# Minibinder mutations against a HEAT repeat protein

The target is a HEAT repeat protein from Micromonosporaceae.

Target sequence: MPRPDPPPSALAAATSPDWATRAQAAQQLAPWADRDDIAAILSELVLDTGDTFVTESACVALLERGDVHGIRLIARAIVKLDYLVARVAANAEYPVYSSHIDHIYEAVSRHLLPNGPVHEVLNTCNTLSQDPDTDTAAGAAELLQWVRPWA

Starting binder sequence: MRFASRRTRERYFLARFRFYLRRILKMKTPTAALEYANYAIRRFAERVDDDDDDDDDDDDDDGDDDDDYFRRLYRRFAALLLRVARALLR

Predicted complex (target, then binder):
Amino acid sequence: MPRPDPPPSALAAATSPDWATRAQAAQQLAPWADRDDIAAILSELVLDTGDTFVTESACVALLERGDVHGIRLIARAIVKLDYLVARVAANAEYPVYSSHIDHIYEAVSRHLLPNGPVHEVLNTCNTLSQDPDTDTAAGAAELLQWVRPWA
Amino acid sequence: MRFASRRTRERYFLARFRFYLRRILKMKTPTAALEYANYAIRRFAERVDDDDDDDDDDDDDDGDDDDDYFRRLYRRFAALLLRVARALLR
């Protein structure tokens, strides 16, 4: 049986001007993070320019999936943020990204503390660190550094 | 954030210090490193205050000693973050 499509209301909520509505959209859409079209929407919510509460909420929802699809998107977002922060340092045009990585780190830390799935996340990051996509591999290597002290 | 034990709280703070230090060392310019160090110090202060603000104060004197310990830990970490960032300004 085919899986139901994501709710149309969740898709609309992902671009709402209201940050709480966008955070809820991330929660509602995370179960479809394995679909390329939904993964793209979720990636934008992790990089939300309006409010890092959306960033943190999206990361929590992606981690709560308990699989590689959520962790892959977080890994890729870390690399994207490094590019965006470097551009802000060069241009002062993207100051909105200065704290996103800290909120991603907090979401990961809260997911693992005190009795979270450290070994599962570590194993997933190890696998992804050898992914043929270089952004996925680089982001997973960074996540390994974050997760390893909890092992 | 609530912690189940002093040891878990300590592990969290040390991991977060390592995270901030690694971020400072990756900054492309010394000015960016100093700005991030100041940001990280503010975030550390918020973590110390959040952990201390609520009703986890028992009637037990040991709770007050833990708060003093983590405030001292914060001060050491803040000083080290600034020292590293200032060394990059040369």

All structures here are computed, and every verdict on binding is a prediction from a modeled interface, not a measurement.

## Arginine 11 to tyrosine and arginine 47 to lysine

These two binder mutations are predicted to be very damaging, so the starting sequence remains the working design. Tyr11 keeps arginine's hydrogen bond to the backbone of target Pro149 and its contact with Trp150. Lys47 keeps the salt bridge to target Glu106 but sits near the target's positive Arg110. Binder Tyr12 and Arg18 also lose hydrogen bonds. Repulsion and these indirect losses may both contribute.

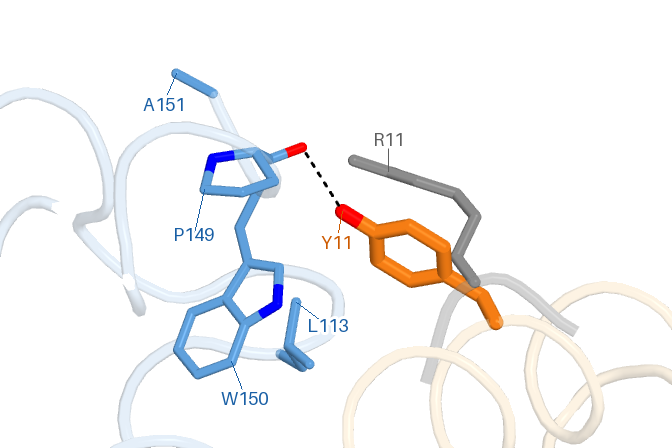
Arginine 11 to tyrosine, with the old side chain in gray, the new one in orange, and target Leu113, Pro149, Trp150 and Ala151 in blue. The close-ups each come from a single predicted structure, whose polar contacts are dashed; some don't hold up in repeat predictions, and the text doesn't count them.

## Arginine 16 to lysine and arginine 23 to glutamine

This variant is more likely to bind, by the model, and becomes the working design. Both positions lie on the binder's first helix. Lys16 does what arginine did, bridging target Asp102 and Glu106 while resting against Tyr105. Gln23 stays against target Ile101 and trades a salt bridge with Asp82 for a hydrogen bond to Glu142. Shorter side chains may fit these acidic sites more easily, though neither mutation can be credited alone.

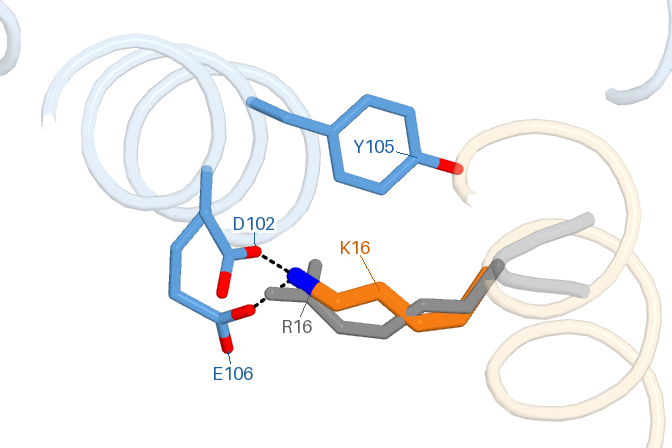
Arginine 16 to lysine, beside target Asp102, Tyr105 and Glu106.

## Tyrosine 39 to aspartate and arginine 43 to leucine

The pair is a predicted loss and is dropped. On the binder's second helix, Tyr39 lies against target Ser99 and hydrogen-bonds to Asp102, with which binder Arg43 forms a salt bridge. Asp39 only grazes target Ser98. Leu43 takes over the packing against Ser99 and Asp102 but cannot complement a charge, so the likely cost is that the target aspartate loses polar partners.

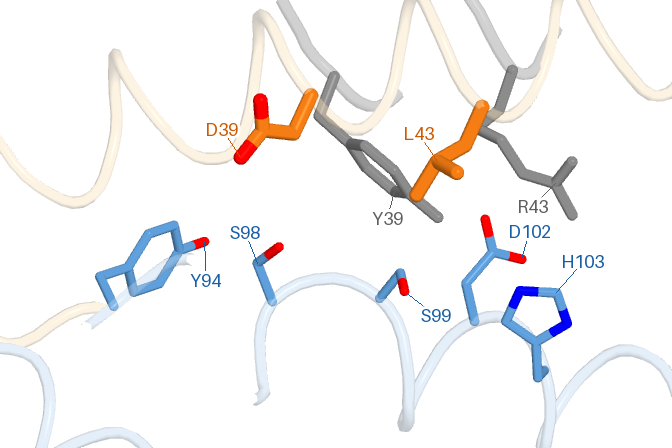
Tyrosine 39 to aspartate and arginine 43 to leucine, near target Ser98, Ser99 and Asp102.

## Lysine 26 to glutamate and arginine 43 to histidine

A large predicted loss leaves the working design unchanged. Binder Lys26 and Arg43 normally pair with target Glu142 and Asp102, respectively. The model cannot place this variant reliably, so its contacts are unknown. Glutamate reverses one charge and histidine is mostly neutral, which plausibly spoils the attraction to both acids.

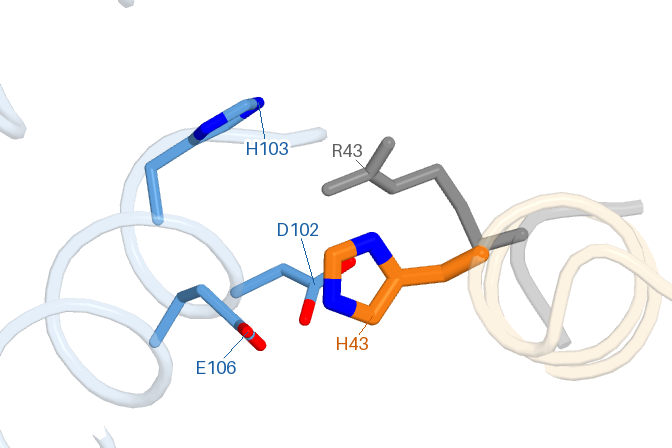
Arginine 43 to histidine, with the variant overlaid on the working design's pose near target Asp102, His103 and Glu106.

## Lysine 16 to arginine and arginine 22 to methionine

By the model, this variant is less likely to bind, and it is not kept. Arg16 retains the salt bridges to target Asp102 and Glu106. Further along the first helix, Arg22 pairs with target Glu142 and lies against Gln145, whereas Met22 merely brushes Trp146. The missing charge pair may matter, as may the hydrogen bond that binder Arg11 loses to the backbone of target Trp150.

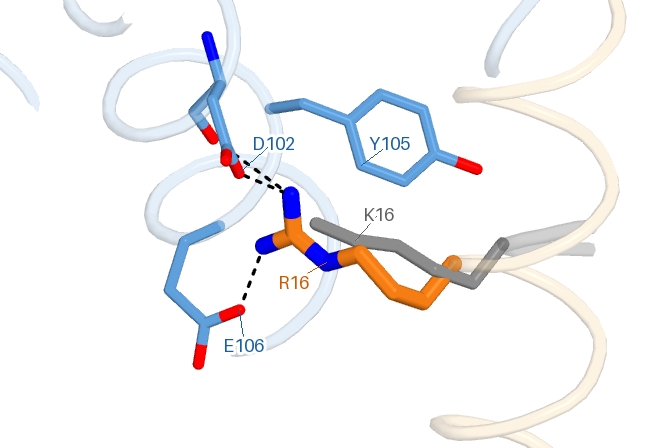
Lysine 16 to arginine, with target Asp102, Tyr105 and Glu106.

## Arginine 22 to phenylalanine and tyrosine 36 to phenylalanine

These mutations are predicted to be tolerated, with no clear gain, and are not adopted. Phe22 still lies against target Glu142, without the salt bridge. On the second helix, Phe36 settles onto target Ile101, which tyrosine hardly reaches, and binder Tyr12 gains contact with target Trp150. The extra nonpolar packing may offset the lost charge pair.

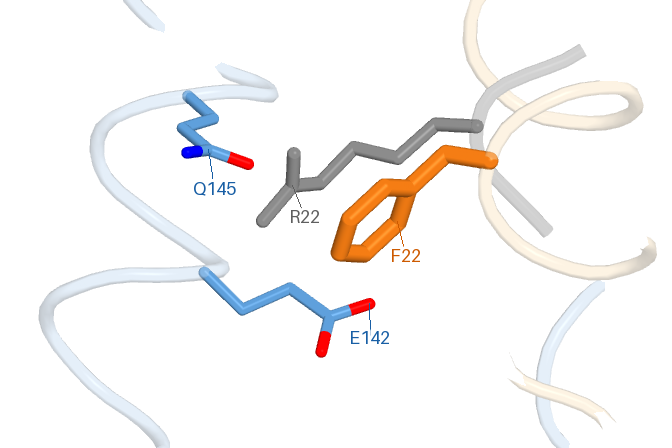
Arginine 22 to phenylalanine, next to target Glu142 and Gln145.

## Arginine 11 to lysine and lysine 16 to arginine

The swap is predicted to be strongly damaging and is discarded. Arg11 hydrogen-bonds to the backbone of target Trp150, while the shorter Lys11 has only a glancing contact with Leu113. Arg16 keeps lysine's partners. Binder Tyr12 gains contact with target Arg110 but loses its hydrogen bond to Glu106. The contacts suggest trouble near the start of the first helix, although Arg16 may share the blame.

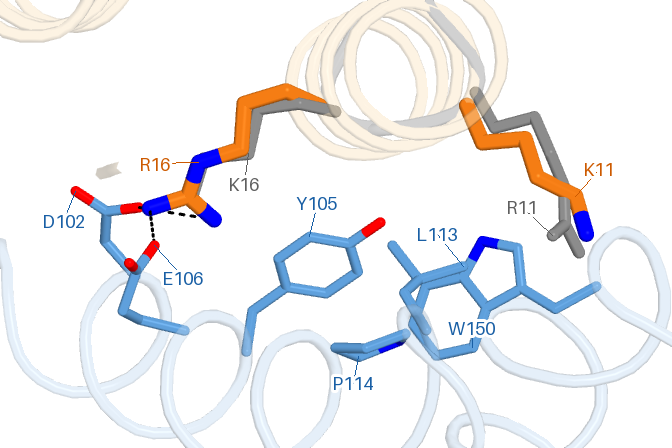
Arginine 11 to lysine and lysine 16 to arginine, among target Asp102, Tyr105, Glu106, Leu113 and Trp150.

## Tyrosine 20 to arginine and arginine 22 to glutamate

This variant is much less likely to bind, by the model, so the working design stands. Tyr20 both touches and hydrogen-bonds to target Asp102. Arg20 forms a salt bridge there, but binder Arg43 loses its own, as if the arginines compete. Glu22 gives up arginine's contacts with target Glu142 and Gln145, perhaps because the two glutamates repel.

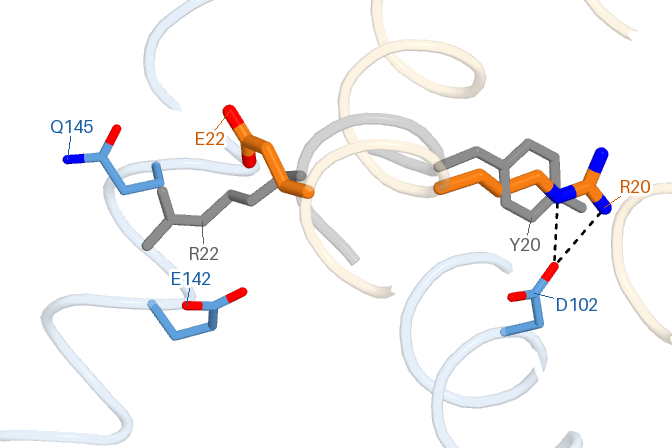
Tyrosine 20 to arginine and arginine 22 to glutamate, with target Asp102, Glu142 and Gln145.

## Methionine 1 to leucine and arginine 22 to methionine

The result is a predicted loss, and neither mutation is retained. In the binder's opening loop, Leu1 is as peripheral as Met1, just skimming target Glu106. Met22 replaces the salt bridge to target Glu142 with faint contacts to Gln145 and Trp146. Losing that bridge with little new packing in return seems the likelier cause.

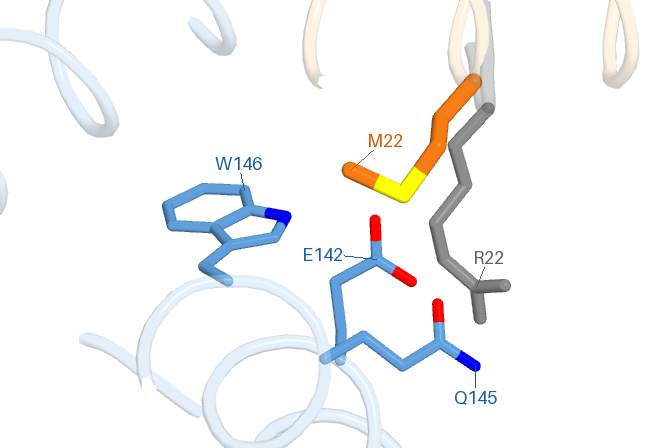
Arginine 22 to methionine, near target Glu142, Gln145 and Trp146.

## Lysine 26 to glutamine and arginine 43 to histidine

Together these are predicted to be very damaging and are set aside. The binder side chains that bridge to target Glu142 and Asp102 are replaced, and again no dependable pose emerges. Glutamine is neutral, so a charge reversal is not needed for this outcome. Both variants at position 26 also carry His43, leaving the effects of the two sites unresolved.

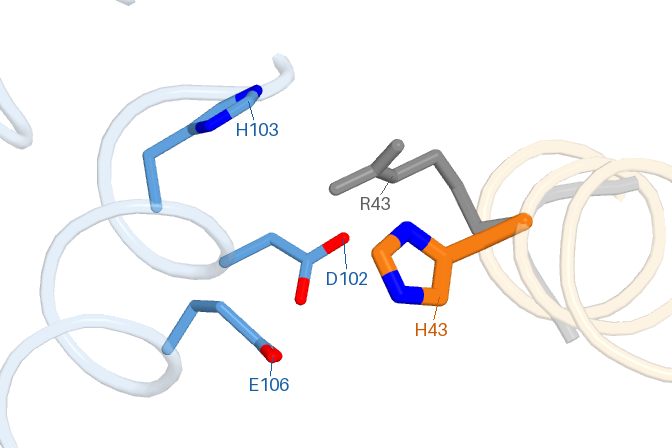
Arginine 43 to histidine, with the variant superimposed on the working design's pose beside target Asp102, His103 and Glu106.

## Arginine 22 to methionine and alanine 32 to leucine

This combination is predicted to be advantageous, and both mutations join the working design. Met22 loses the salt bridge to target Glu142 but rests against Gln145. On the second helix, Ala32 makes no lasting contact, whereas the larger Leu32 reaches target Ala89. Binder Tyr36 also closes onto target Ile101. Since Met22 appears in earlier predicted losses, the added hydrophobic contact from Leu32 is a plausible explanation, but that mutation is not tested alone.

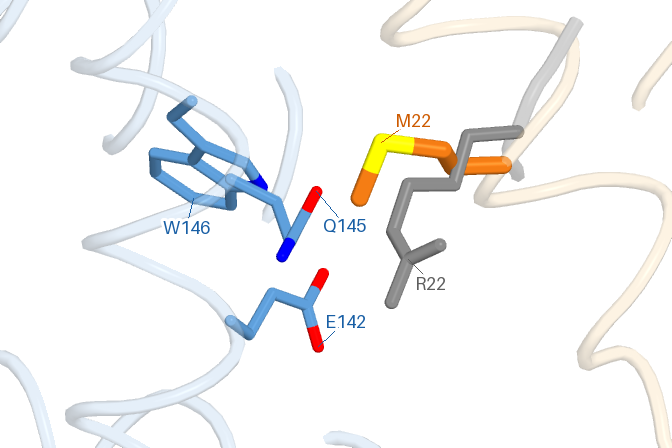
Arginine 22 to methionine, alongside target Glu142, Gln145 and Trp146.

## Threonine 8 to glutamine and alanine 15 to leucine

Predicted binding is about the same, and the working design stays. On the first helix, Gln8 lies against target Leu113 and Pro114, which threonine only grazes. Leu15 keeps alanine's contact with target Trp150, reaches Pro149 and hydrogen-bonds through its backbone to Tyr105. Binder Tyr12, however, loses contact with target Leu113. Added contacts need not bring a predicted gain, perhaps because they displace others.

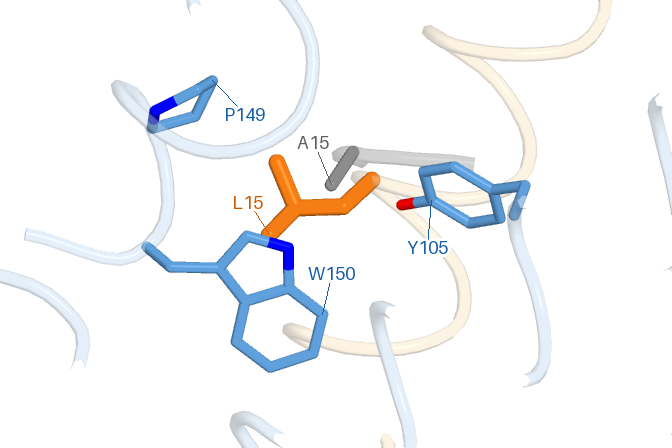
Alanine 15 to leucine, with target Tyr105, Pro149 and Trp150.

## Arginine 11 to lysine and tyrosine 36 to leucine

The model makes this variant less likely to bind, and it is dropped. Lys11 again loses arginine's hold on target Trp150, and Leu36 meets target Tyr97 instead of Ile101. The binder shifts, bringing its Met27 onto target Val85 and taking its Met22 off target Gln145. This fits a preference for arginine's reach at position 11, though the lost ring at 36 may also count.

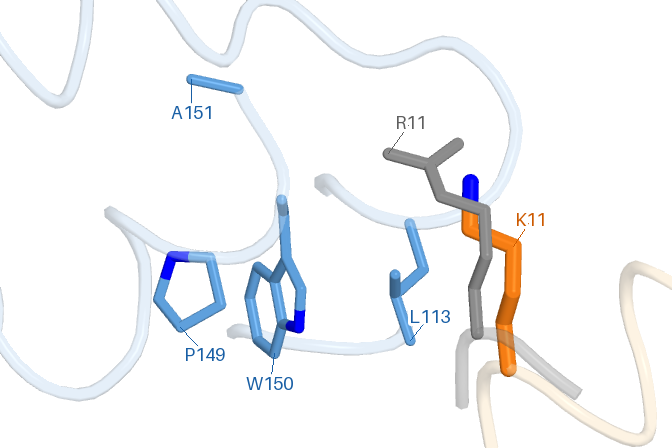
Arginine 11 to lysine, near target Leu113, Pro149, Trp150 and Ala151.

## Aspartate 57 to glutamine and glycine 63 to alanine

The pair is predicted to be neutral and is not carried forward. Binder position 57 lies in a loop and position 63 in the third helix. Neither engages the target consistently before or after mutation, which probably explains the lack of effect.

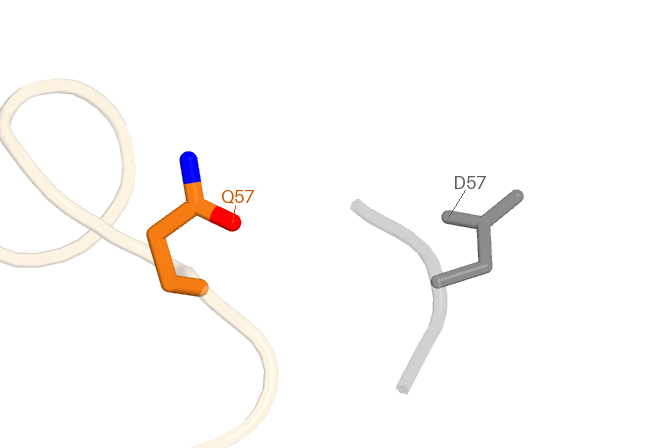
Aspartate 57 to glutamine, with the earlier binder overlaid on the new pose and no target residue near enough to show.

## Arginine 2 to lysine and threonine 8 to glutamine

There is no clear predicted gain or loss, so the working design is unchanged. Binder position 2 has no stable target contact with either side chain. Gln8 again meets target Leu113 and Pro114 while binder Tyr12 lets go of Leu113, suggesting a roughly even exchange.

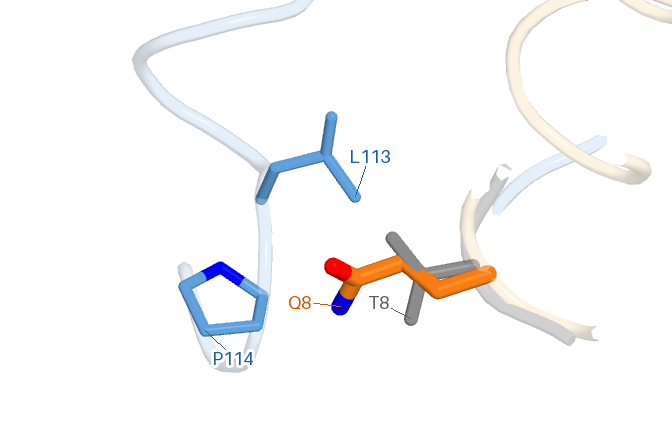
Threonine 8 to glutamine, beside target Leu113 and Pro114.

## Alanine 15 to leucine and tyrosine 20 to phenylalanine

This variant is predicted to be damaging and is not kept. Leu15 makes the same contacts as in the earlier tolerated variant, which points toward position 20. Phe20 still touches target Asp102 but lacks the hydroxyl that hydrogen-bonds to it, and binder Tyr36 comes away from target Ile101. Both replacements of Tyr20 occur in predicted losses, consistent with a need for ring and hydroxyl together.

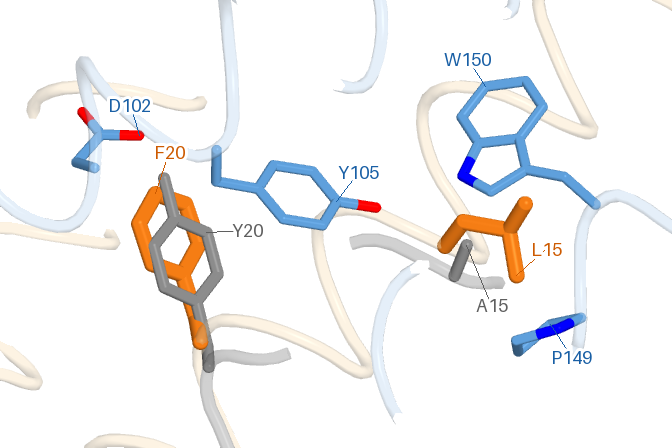
Alanine 15 to leucine and tyrosine 20 to phenylalanine, with target Asp102, Tyr105, Pro149 and Trp150.

## Phenylalanine 19 to leucine and tyrosine 36 to tryptophan

The predicted loss is large, and the mutations are discarded. On the first helix, Phe19 sits among target Ile101, Asp102, Tyr105 and Trp146, and Leu19 keeps all but Asp102. Trp36 meets target Val85 and Ser98 instead of Ile101. The binder moves, and its Arg11 loses hold of target Trp150. A smaller side chain in this largely hydrophobic site, a bulkier one at 36, or both may unseat it.

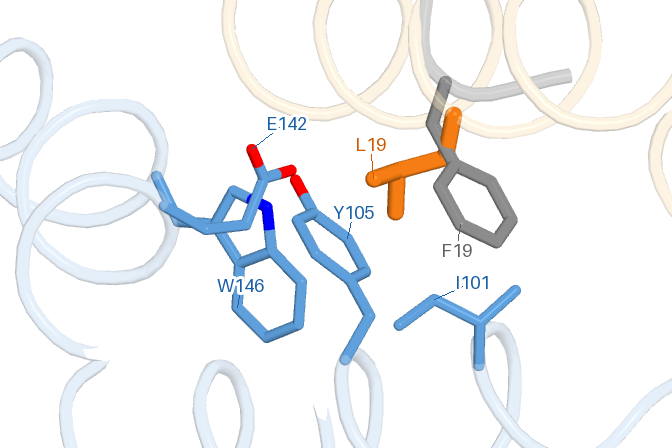
Phenylalanine 19 to leucine, with the earlier binder overlaid on the new pose among target Ile101, Tyr105, Glu142 and Trp146.

## Glutamine 23 to arginine and arginine 47 to tyrosine

Binding is less likely, by the model, and the working design holds. Arg23 stays against target Ile101 and replaces glutamine's hydrogen bond with salt bridges to Asp82 and Glu142. On the second helix, Tyr47 forfeits the bridge to target Glu106 and finds no lasting partner. That loss may outweigh the new bridges, or arginine may simply suit position 23 less well.

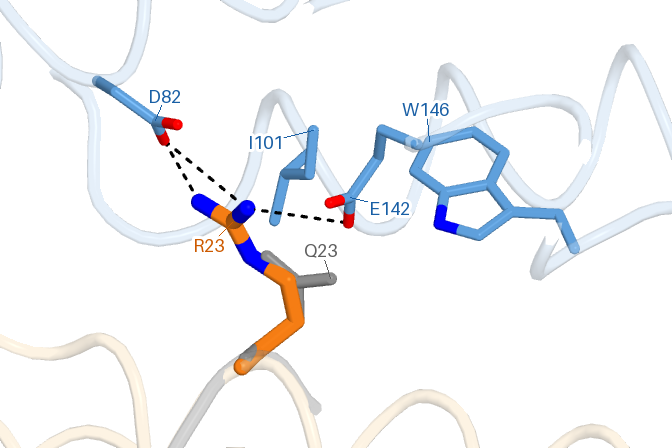
Glutamine 23 to arginine, near target Asp82, Ile101, Glu142 and Trp146.

## The resulting design and what the target wants

The best design overall carries arginine 16 to lysine, arginine 22 to methionine, arginine 23 to glutamine and alanine 32 to leucine. By the model, it is far more likely to bind than the start, and its interface is predicted with confidence.

Final binder sequence: MRFASRRTRERYFLAKFRFYLMQILKMKTPTLALEYANYAIRRFAERVDDDDDDDDDDDDDDGDDDDDYFRRLYRRFAALLLRVARALLR

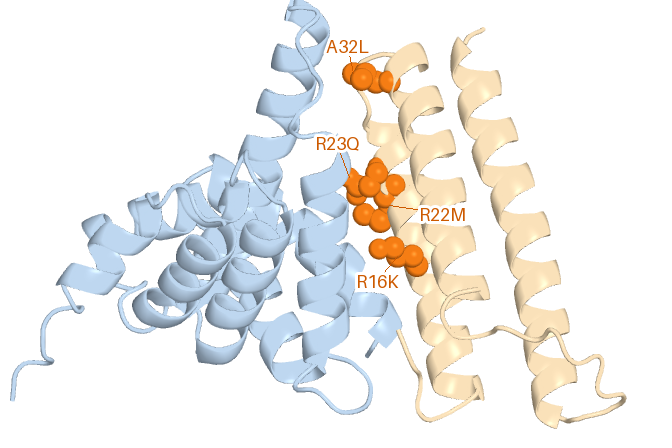
The whole final complex, with the target in pale blue, the binder in pale orange and side chains that differ from the start as orange spheres.

The predictions favor a binder that surrounds the target's acids with positive charges and hydrogen-bond donors. Target Asp102 is met by binder Lys16, Tyr20, Tyr39 and Arg43, and target Glu106 by binder Tyr12, Lys16 and Arg47. Binder Lys26 bridges target Asp82 and Glu142, while binder Gln23 also bonds to Glu142. Long arginines at binder positions 11 and 18 reach the target backbone at Trp150 and Gln145.

They also favor close nonpolar packing: binder Phe19 among target Ile101, Tyr105 and Trp146, tyrosine or phenylalanine at binder position 36 against Ile101, and leucine at 32 against target Ala89. Binder position 22 accepts methionine or phenylalanine in variants that gain packing elsewhere. The mutations tried at 2, 8, 57 and 63 bring little predicted change.

Because the mutations come in pairs, what to avoid is an inference. The predictions disfavor acidic side chains at binder positions 22, 26 and 39, removing the positive charges at 26 and 43 together, replacing Arg11 or Arg47, dropping the hydroxyl of Tyr20, and size changes at 19 or 36 that accompany a shifted pose.